# Editing a minibinder against a Spirosoma DUF3037 protein

A tyrosine on one of the target's β-strands was the most distinctive residue of this site, flanked by a lysine and a glutamate, with a helix nearby. The target was a DUF3037 domain-containing protein from Spirosoma, possibly just one domain of it, and the binder had 64 residues. All structures and outcomes here were computed, and no affinity was measured.

Target sequence: MSSNYAGIQHILDDLDKNSFISQYDVLKYEHTTVKFQLRLQIKFIDQSVLFTNEYIGSTIRKYAFHWQQFDNQSIIRWDNAPHFPKLSSFPHHKHDYRQALEIVTDSVDISLVEVLTYIHNQLTNL

Starting binder: QRRSRREFMASPEFQEVVNIIKAAYADSGDADSEDARSKLFARLRRKYPDLTGAEFALALDRVQ

Predicted starting complex, target first:
Amino acid sequence: MSSNYAGIQHILDDLDKNSFISQYDVLKYEHTTVKFQLRLQIKFIDQSVLFTNEYIGSTIRKYAFHWQQFDNQSIIRWDNAPHFPKLSSFPHHKHDYRQALEIVTDSVDISLVEVLTYIHNQLTNL
Amino acid sequence: QRRSRREFMASPEFQEVVNIIKAAYADSGDADSEDARSKLFARLRRKYPDLTGAEFALALDRVQ
């Protein structure tokens, strides 16, 4: 997201146009002159679910994007909680649960659009 | 969704939901907290059982 907050209608329009999303709902929305907060639940055509939480204040962006199977088993989580100071991308990181052990790696300051693009690519590579 | 976003936003229900939100903000200094919003949404759903979180978000956006 840019420093200018997108309106909720624009976000919903983008979700409606995504052919890999089967349904979604807005769990939380706040947009004032000084802050933006958005929580979504997005279900994909393979029945996996993405939970999103984004906060944008005047000087900081916080986010968590959690992708999981329909039975709640985690696939990937992207977030920037400052828990992994040794990563070169600190505070941004990615949890990959697809292997036998959880792997935490470098990540970018990732947007909802980039996460949705990643998931789209994963679903087309079935 | 039972109804299109366009139909909802043109409806008297939407305007009434917006008005209820405005009144709630006028009545409370902490109406913009997450807890207050959750309670407001629950109250609105008792009157409008089909109101979705997305529709509530659209009404919140109109109030701003």
């Amino acid at each position: 997201m840019s420093s200018n907050y997108a309106g909720i209608q624009h976000i919903l329009d983008d979700l409606d146009k995504n052919s890999f999303i089967s349904q979604y709902d807005v769990l939380k929305y706040e947009h004032t002159t000084v802050k933006f907060q958005l929580r979504l639940q997005i279900k994909f055509i393979d029945q996996s679910v993405l939970f999103t939480n984004e906060y944008i204040g005047s000087t900081i962006r916080k986010y968590a994007f959690h992708w999981q199977q329909f039975d709640n088993q985690s696939i990937i989580r992207w977030d920037n909680a400052p828990h992994f100071p040794k990563l070169s991308s600190f505070p941004h990181h990615k949890h990959d649960y697809r292997q036998a052990l959880e792997i935490v790696t470098d990540s970018v300051d990732i947007s909802l659009v980039e996460v949705l693009t990643y998931i789209h690519n994963q679903l087309t590579n079935l | 969704q039972r109804r299109s976003r366009r139909e909802f936003m043109a409806s008297p229900e939407f305007q009434e939901v917006v008005n209820i939100i405005k009144a709630a903000y006028a009545d409370s200094g902490d109406a913009d907290s997450e807890d207050a919003r959750s309670k407001l949404f629950a109250r609105l759903r008792r009157k409008y059982p089909d109101l979705t979180g997305a529709e509530f978000a659209l009404a919140l956006d109109r109030v701003q």

The binder's fourth helix lay against that tyrosine, Y29, and the target's helical I8, Q9 and L12. Its third helix faced the target's K28, E30 and R39, while its first reached the target helix. Every edit below was made in the binder, on the working design, meaning the best one so far.

## E34→Y, L60→M and D61→L

E34 formed salt bridges with target K28 and R39. L60 and D61 both touched target Y29, and D61 also hydrogen-bonded to it and contacted target I8. This variant was predicted to be a worse binder than the working design. It had no reliable pose, though losing the salt bridges and hydrogen bond could have contributed.

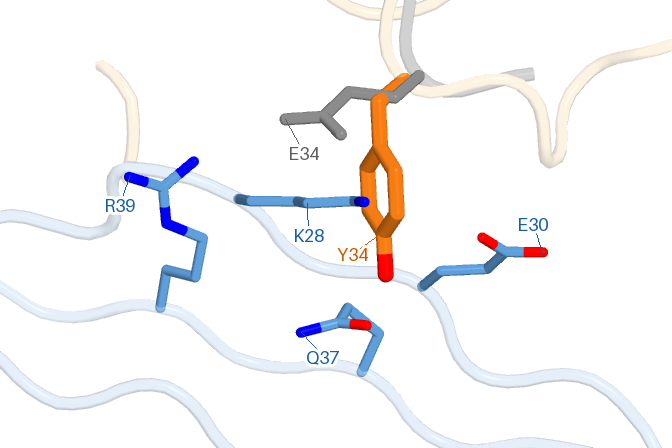
E34→Y overlaid on the earlier pose near target K28, E30 and R39, with the old side chain gray, the new one orange and the target blue. Dashes in these pictures mark polar contacts in a single prediction; the text follows the consensus of the predictions, so the two can differ.

## A57→I

A57 rested against target V26 and Y29. Isoleucine brought a predicted loss in affinity. The model could not place the variant confidently, but a bulky, β-branched side chain may have crowded a space suited to a methyl group.

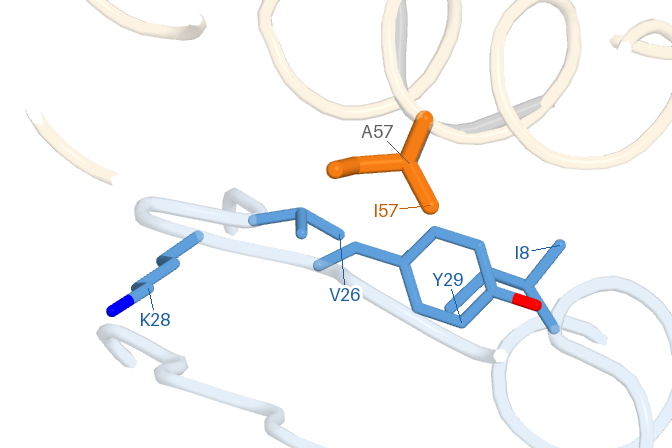
A57→I overlaid on the earlier pose, with target I8, V26 and Y29.

## A54→G

A54 made a backbone hydrogen bond to target D25. According to the model, glycine likely diminished binding, and the pose was uncertain. Glycine can still make that bond, so I suspect the loss of alanine's helix-stabilizing methyl group.

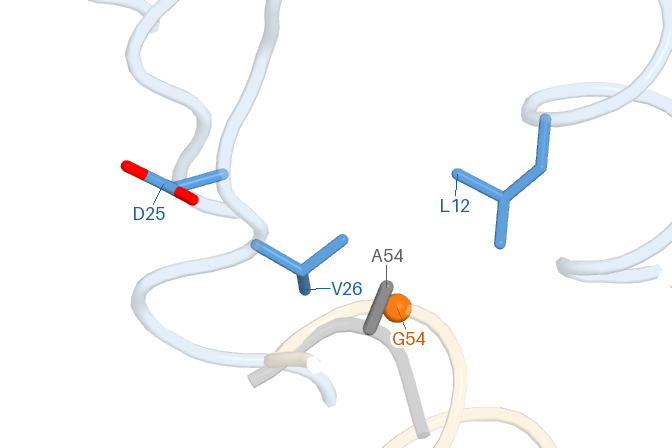
A54→G beside target L12, D25 and V26.

## A54→M and D61→Y

These edits enlarged both the residue bonded to target D25 and the aspartate against target I8 and Y29. The variant performed worse than the working design in the prediction. With no dependable pose, crowding at either position was only a guess.

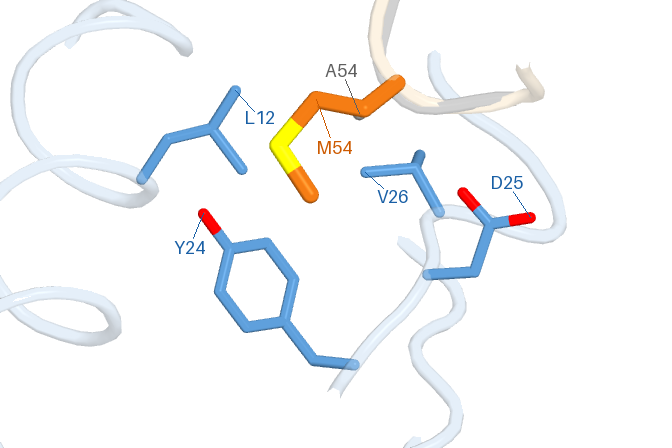
A54→M overlaid on the earlier pose, near target L12, Y24 and D25.

## M9→L, L58→V and D61→N

M9 touched target Q9, L58 touched target Q9 and L12, and D61 hydrogen-bonded to target Y29. The predicted change in binding was a decrease, with no clear placement. These conservative edits still shortened two hydrophobic side chains and removed a charge, and any of that could have mattered.

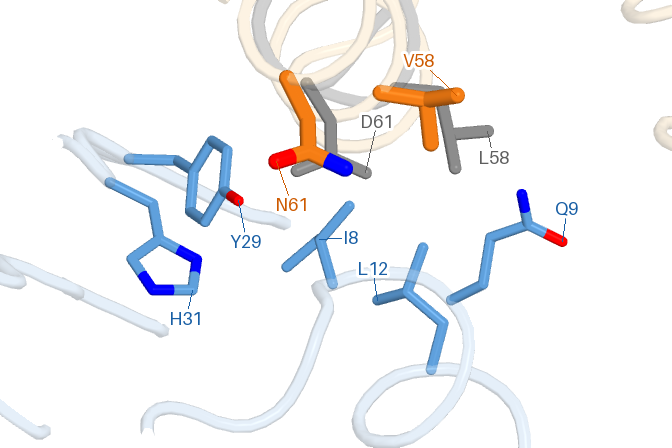
D61→N and L58→V overlaid on the earlier pose, with target I8, Q9, L12 and Y29.

## R37→M and D61→Q

R37 formed a salt bridge with target E30, and D61 sat against target I8 and Y29. Computed affinity turned out lower. Both edits removed a charge, but the pose was too uncertain to show which mattered.

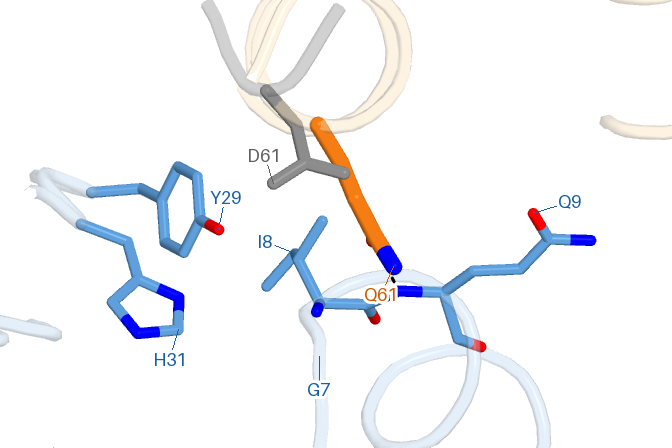
D61→Q near target I8, Y29 and H31.

## A57→D and L60→Y

Both original residues leaned on target Y29, and A57 also met target V26. The model rated this variant a worse binder than the working design and found no convincing pose. Burying a carboxylate against valine and an aromatic ring would plausibly be costly, although the new tyrosine could have shared the blame.

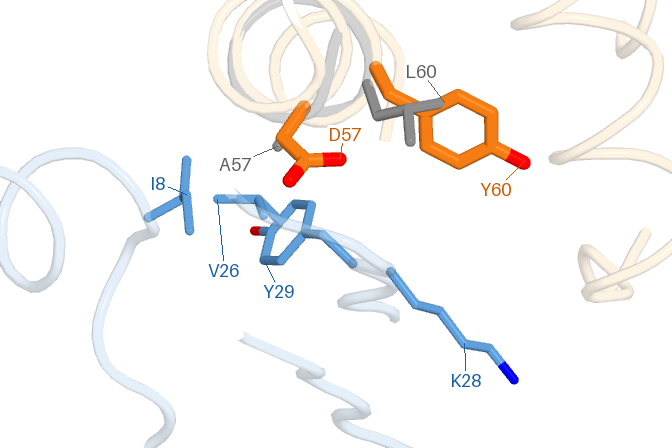
A57→D and L60→Y overlaid on the earlier pose, with target V26 and Y29.

## R37→K, T52→N and L60→I

R37 paired with target E30, T52 grazed target D25, and L60 contacted target Y29. The calculation showed essentially no change in affinity. Each edit roughly preserved its residue's chemistry, which may explain the tie, but the pose was unreliable and the edits were not kept.

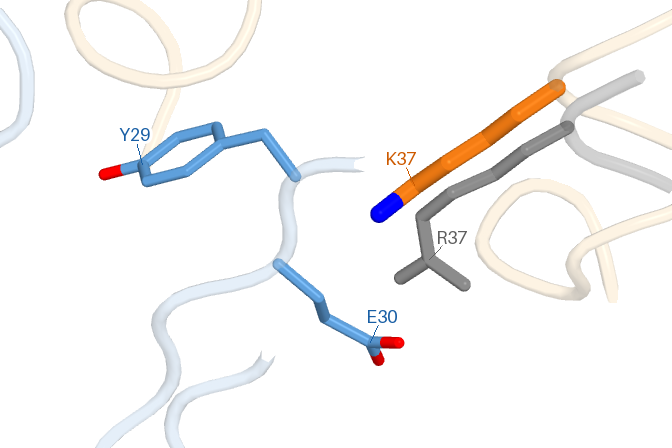
R37→K beside target Y29 and E30.

## G53→D, A54→D and D61→E

G53 and A54 both hydrogen-bonded through their backbones to target D25, while D61 bonded to target Y29. The model suggested that these edits likely weakened binding, and it gave no trustworthy pose. Two new carboxylates beside the target's aspartate could have repelled it, and the longer glutamate may have fitted poorly.

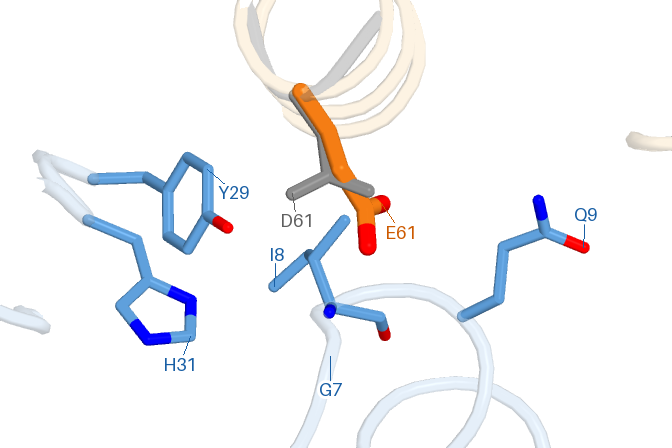
D61→E overlaid on the earlier pose, near target I8, Y29 and H31.

## A54→Y and Q64→S

A54 was bonded to target D25, and the terminal Q64 touched target H31 and hydrogen-bonded to its backbone. Predicted performance fell below the working design's. No firm pose emerged to distinguish added bulk at 54 from shorter reach at 64.

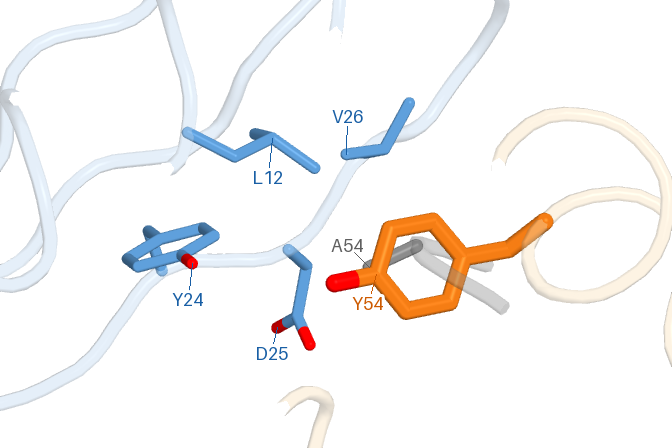
A54→Y among target L12, Y24, D25 and V26.

## G53→K

G53 offered its backbone to target D25. With lysine there, predicted binding decreased and the placement was uncertain. An opposite charge was evidently not enough, perhaps because a close backbone approach left little room for any side chain.

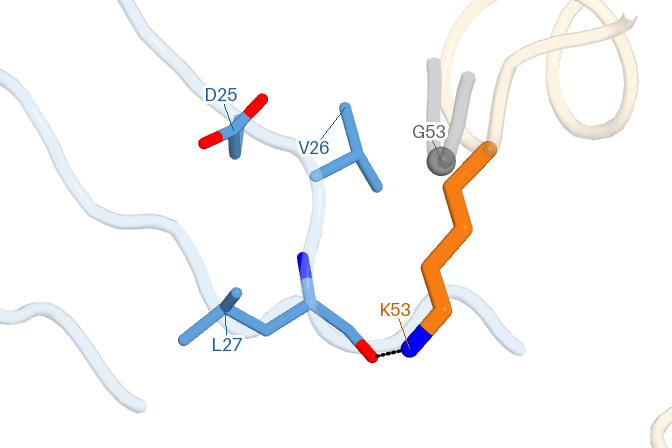
G53→K beside target D25, V26 and L27.

## R37→Y

R37 lay against target E30 and formed a salt bridge with it. Predicted affinity turned out far higher, and this variant became the working design.

Y37 packed against target K28 and Y29 and hydrogen-bonded to the backbone of Y29, while binder Q64 lost its packing on target H31. An exposed salt bridge competes with water and restrains a flexible side chain. Tyrosine probably did better by combining a rigid packing surface with a hydroxyl able to reach the strand backbone. The earlier methionine and lysine lacked that combination, though neither was tested alone.

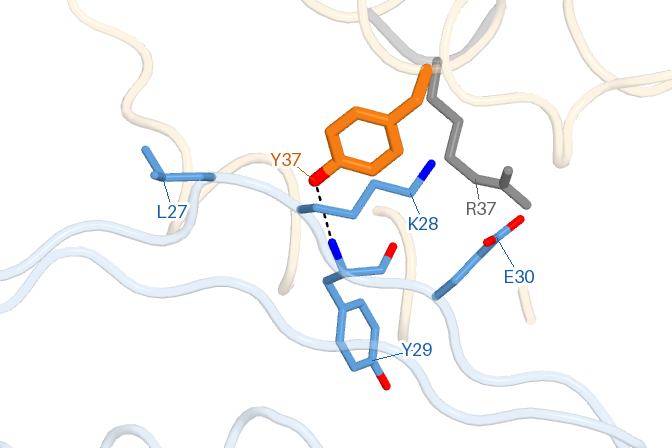
R37→Y with target K28, Y29 and E30.

## E34→Y

This time the edit came alone, replacing the glutamate that bridged target K28 and R39. The variant was a worse predicted binder than the working design.

Y34 still touched target K28, but both salt bridges were gone, and a new contact between binder A54 and target L12 did not compensate. These two basic residues apparently wanted an acidic partner.

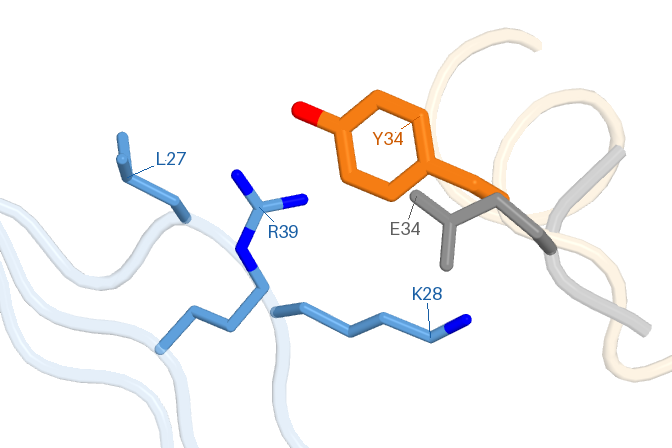
E34→Y near target K28 and R39.

## A31→V, E34→D and S38→D

A31 and S38 had no consistent target contact, while E34 paired with target K28 and R39. The calculation gave a gain in affinity, and all three edits were carried forward.

D34 kept both salt bridges but no longer packed on K28, and binder A57 picked up target I8. V31 and D38 made no lasting contact. A shorter acid or extra negative charge near the basic pair might have helped, but no edit could be credited individually.

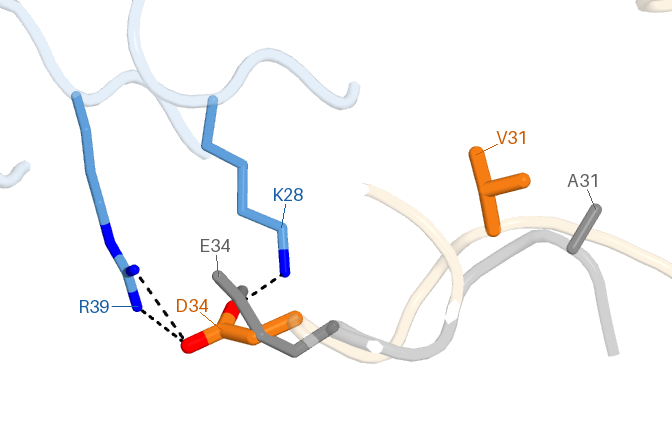
E34→D and A31→V, with target K28 and R39.

## R5→P and V17→S

R5 touched target L12, formed salt bridges with target D13 and D16, and by now hydrogen-bonded to target Y24. V17 had no regular target contact. According to the model, the pair likely enhanced binding, and both edits joined the working design.

P5 kept only the L12 contact, S17 made none, and binder A57 lost target I8. The contacts did not explain the gain. Proline can suit the first turn of a helix, but the serine could equally have been responsible.

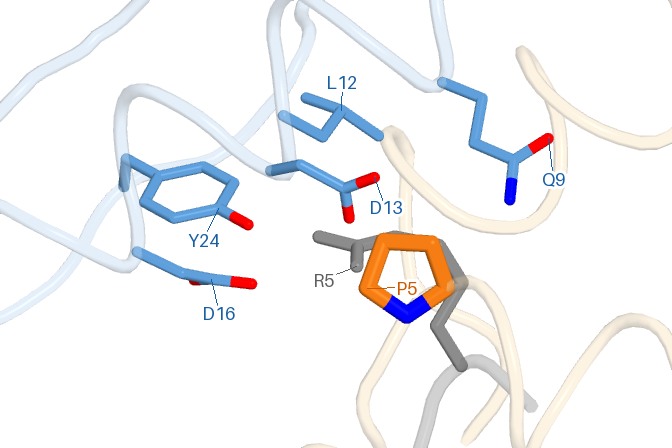
R5→P near target L12, D13, D16 and Y24.

## P5→Y and M9→Q

P5 rested on target L12, and M9 on target Q9. The variant was predicted to perform worse than the working design.

Y5 retained L12 and added a hydrogen bond to target Y24, while the binder's new glutamine only brushed target Q9. Losing methionine's packing or proline's rigidity may have outweighed the extra bond.

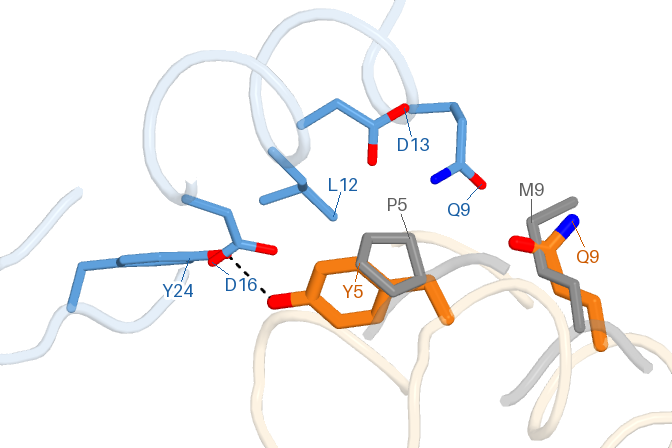
P5→Y and M9→Q with target Q9, L12 and Y24.

## D32→N, S33→D and A54→Y

D32 made a backbone hydrogen bond to target K28 and a salt bridge with target K35, despite sitting near the like-charged target E30. S33 grazed target K28, and A54 touched target L12 and bonded to target D25. Predicted binding decreased sharply.

N32 lost both bonds and only skimmed E30, while D33 still grazed K28. Y54 kept alanine's contacts and added target Y24 and V26. Elsewhere, binder D34 lost target R39 and binder Q64 lost its packing on E30. The disrupted polar network or the bulky tyrosine could each have been responsible.

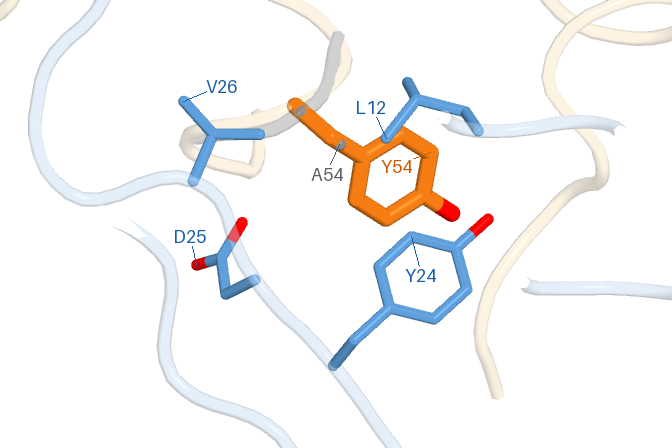
A54→Y with target L12, Y24, D25 and V26.

## R2→I, A36→S and D61→A

R2 and A36 had no steady partner on the target, whereas D61 touched target I8 and hydrogen-bonded to target Y29. Computed affinity came out far lower.

A61 contacted target N4, Y5 and Y29 but lost I8 and the hydrogen bond. The salt bridges from binder D32 and D34 to target K35 and R39 also disappeared, as did binder Q64's packing on target E30. I2 and S36 made no steady contact, so D61→A was the likeliest cause, though it was not isolated.

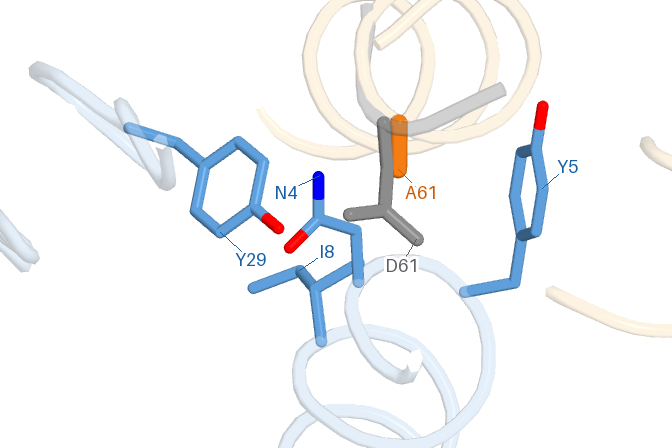
D61→A near target N4, Y5, I8 and Y29.

## Q64→K

Q64 lay on target E30 and hydrogen-bonded to the backbone of target H31. The variant was predicted to bind about as well as the working design and was not adopted.

K64 only brushed target Y29, E30 and H31, and binder D32 lost its salt bridge with target K35. The tie suggested that neither lost bond was decisive.

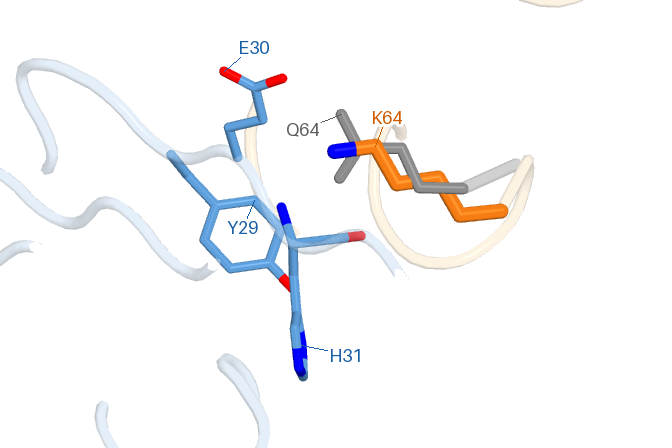
Q64→K beside target Y29, E30 and H31.

## The final design and what the target wanted

The best design carried R5→P, V17→S, A31→V, E34→D, R37→Y and S38→D. It was predicted to bind far better than the start, with a confidently modelled interface.

Final binder: QRRSPREFMASPEFQESVNIIKAAYADSGDVDSDDAYDKLFARLRRKYPDLTGAEFALALDRVQ

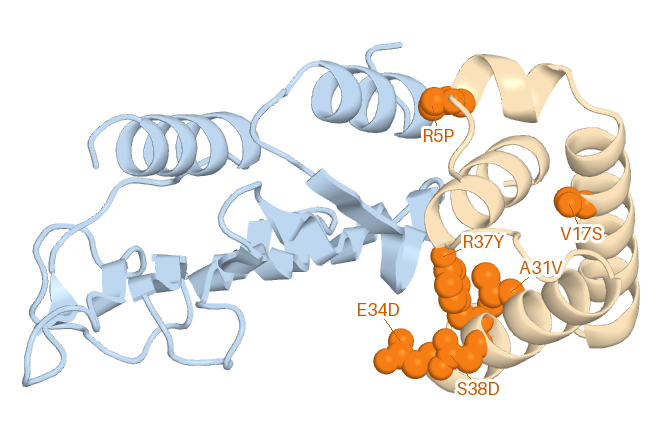
The final complex, with the target pale blue, the binder pale orange and the side chains changed from the start as orange spheres.

The predictions favored a binder built around the target's K28 and Y29. The clearest preference was tyrosine at binder position 37, packing on both and hydrogen-bonding to the strand backbone. Position 34 wanted an acid facing target K28 and R39, with D32 adding nearby polar contacts. Aspartate at 61, against target I8 and Y29, also looked worth keeping, since every variant replacing it fared worse, although each carried other edits.

Small residues were favored along the fourth helix: G53 and A54 at target D25, and A57 against target V26 and Y29. Binder P5, M9 and L58 covered the target's Q9 and L12, though their individual contributions were not separated. Position 64 tolerated lysine as well as glutamine.

The predictions argued against bulk or charge at 53, 54 and 57, glycine at 54, and an aromatic in place of the acid at 34. They also cautioned against keeping every salt bridge on principle, because the design improved in two steps that gave some up.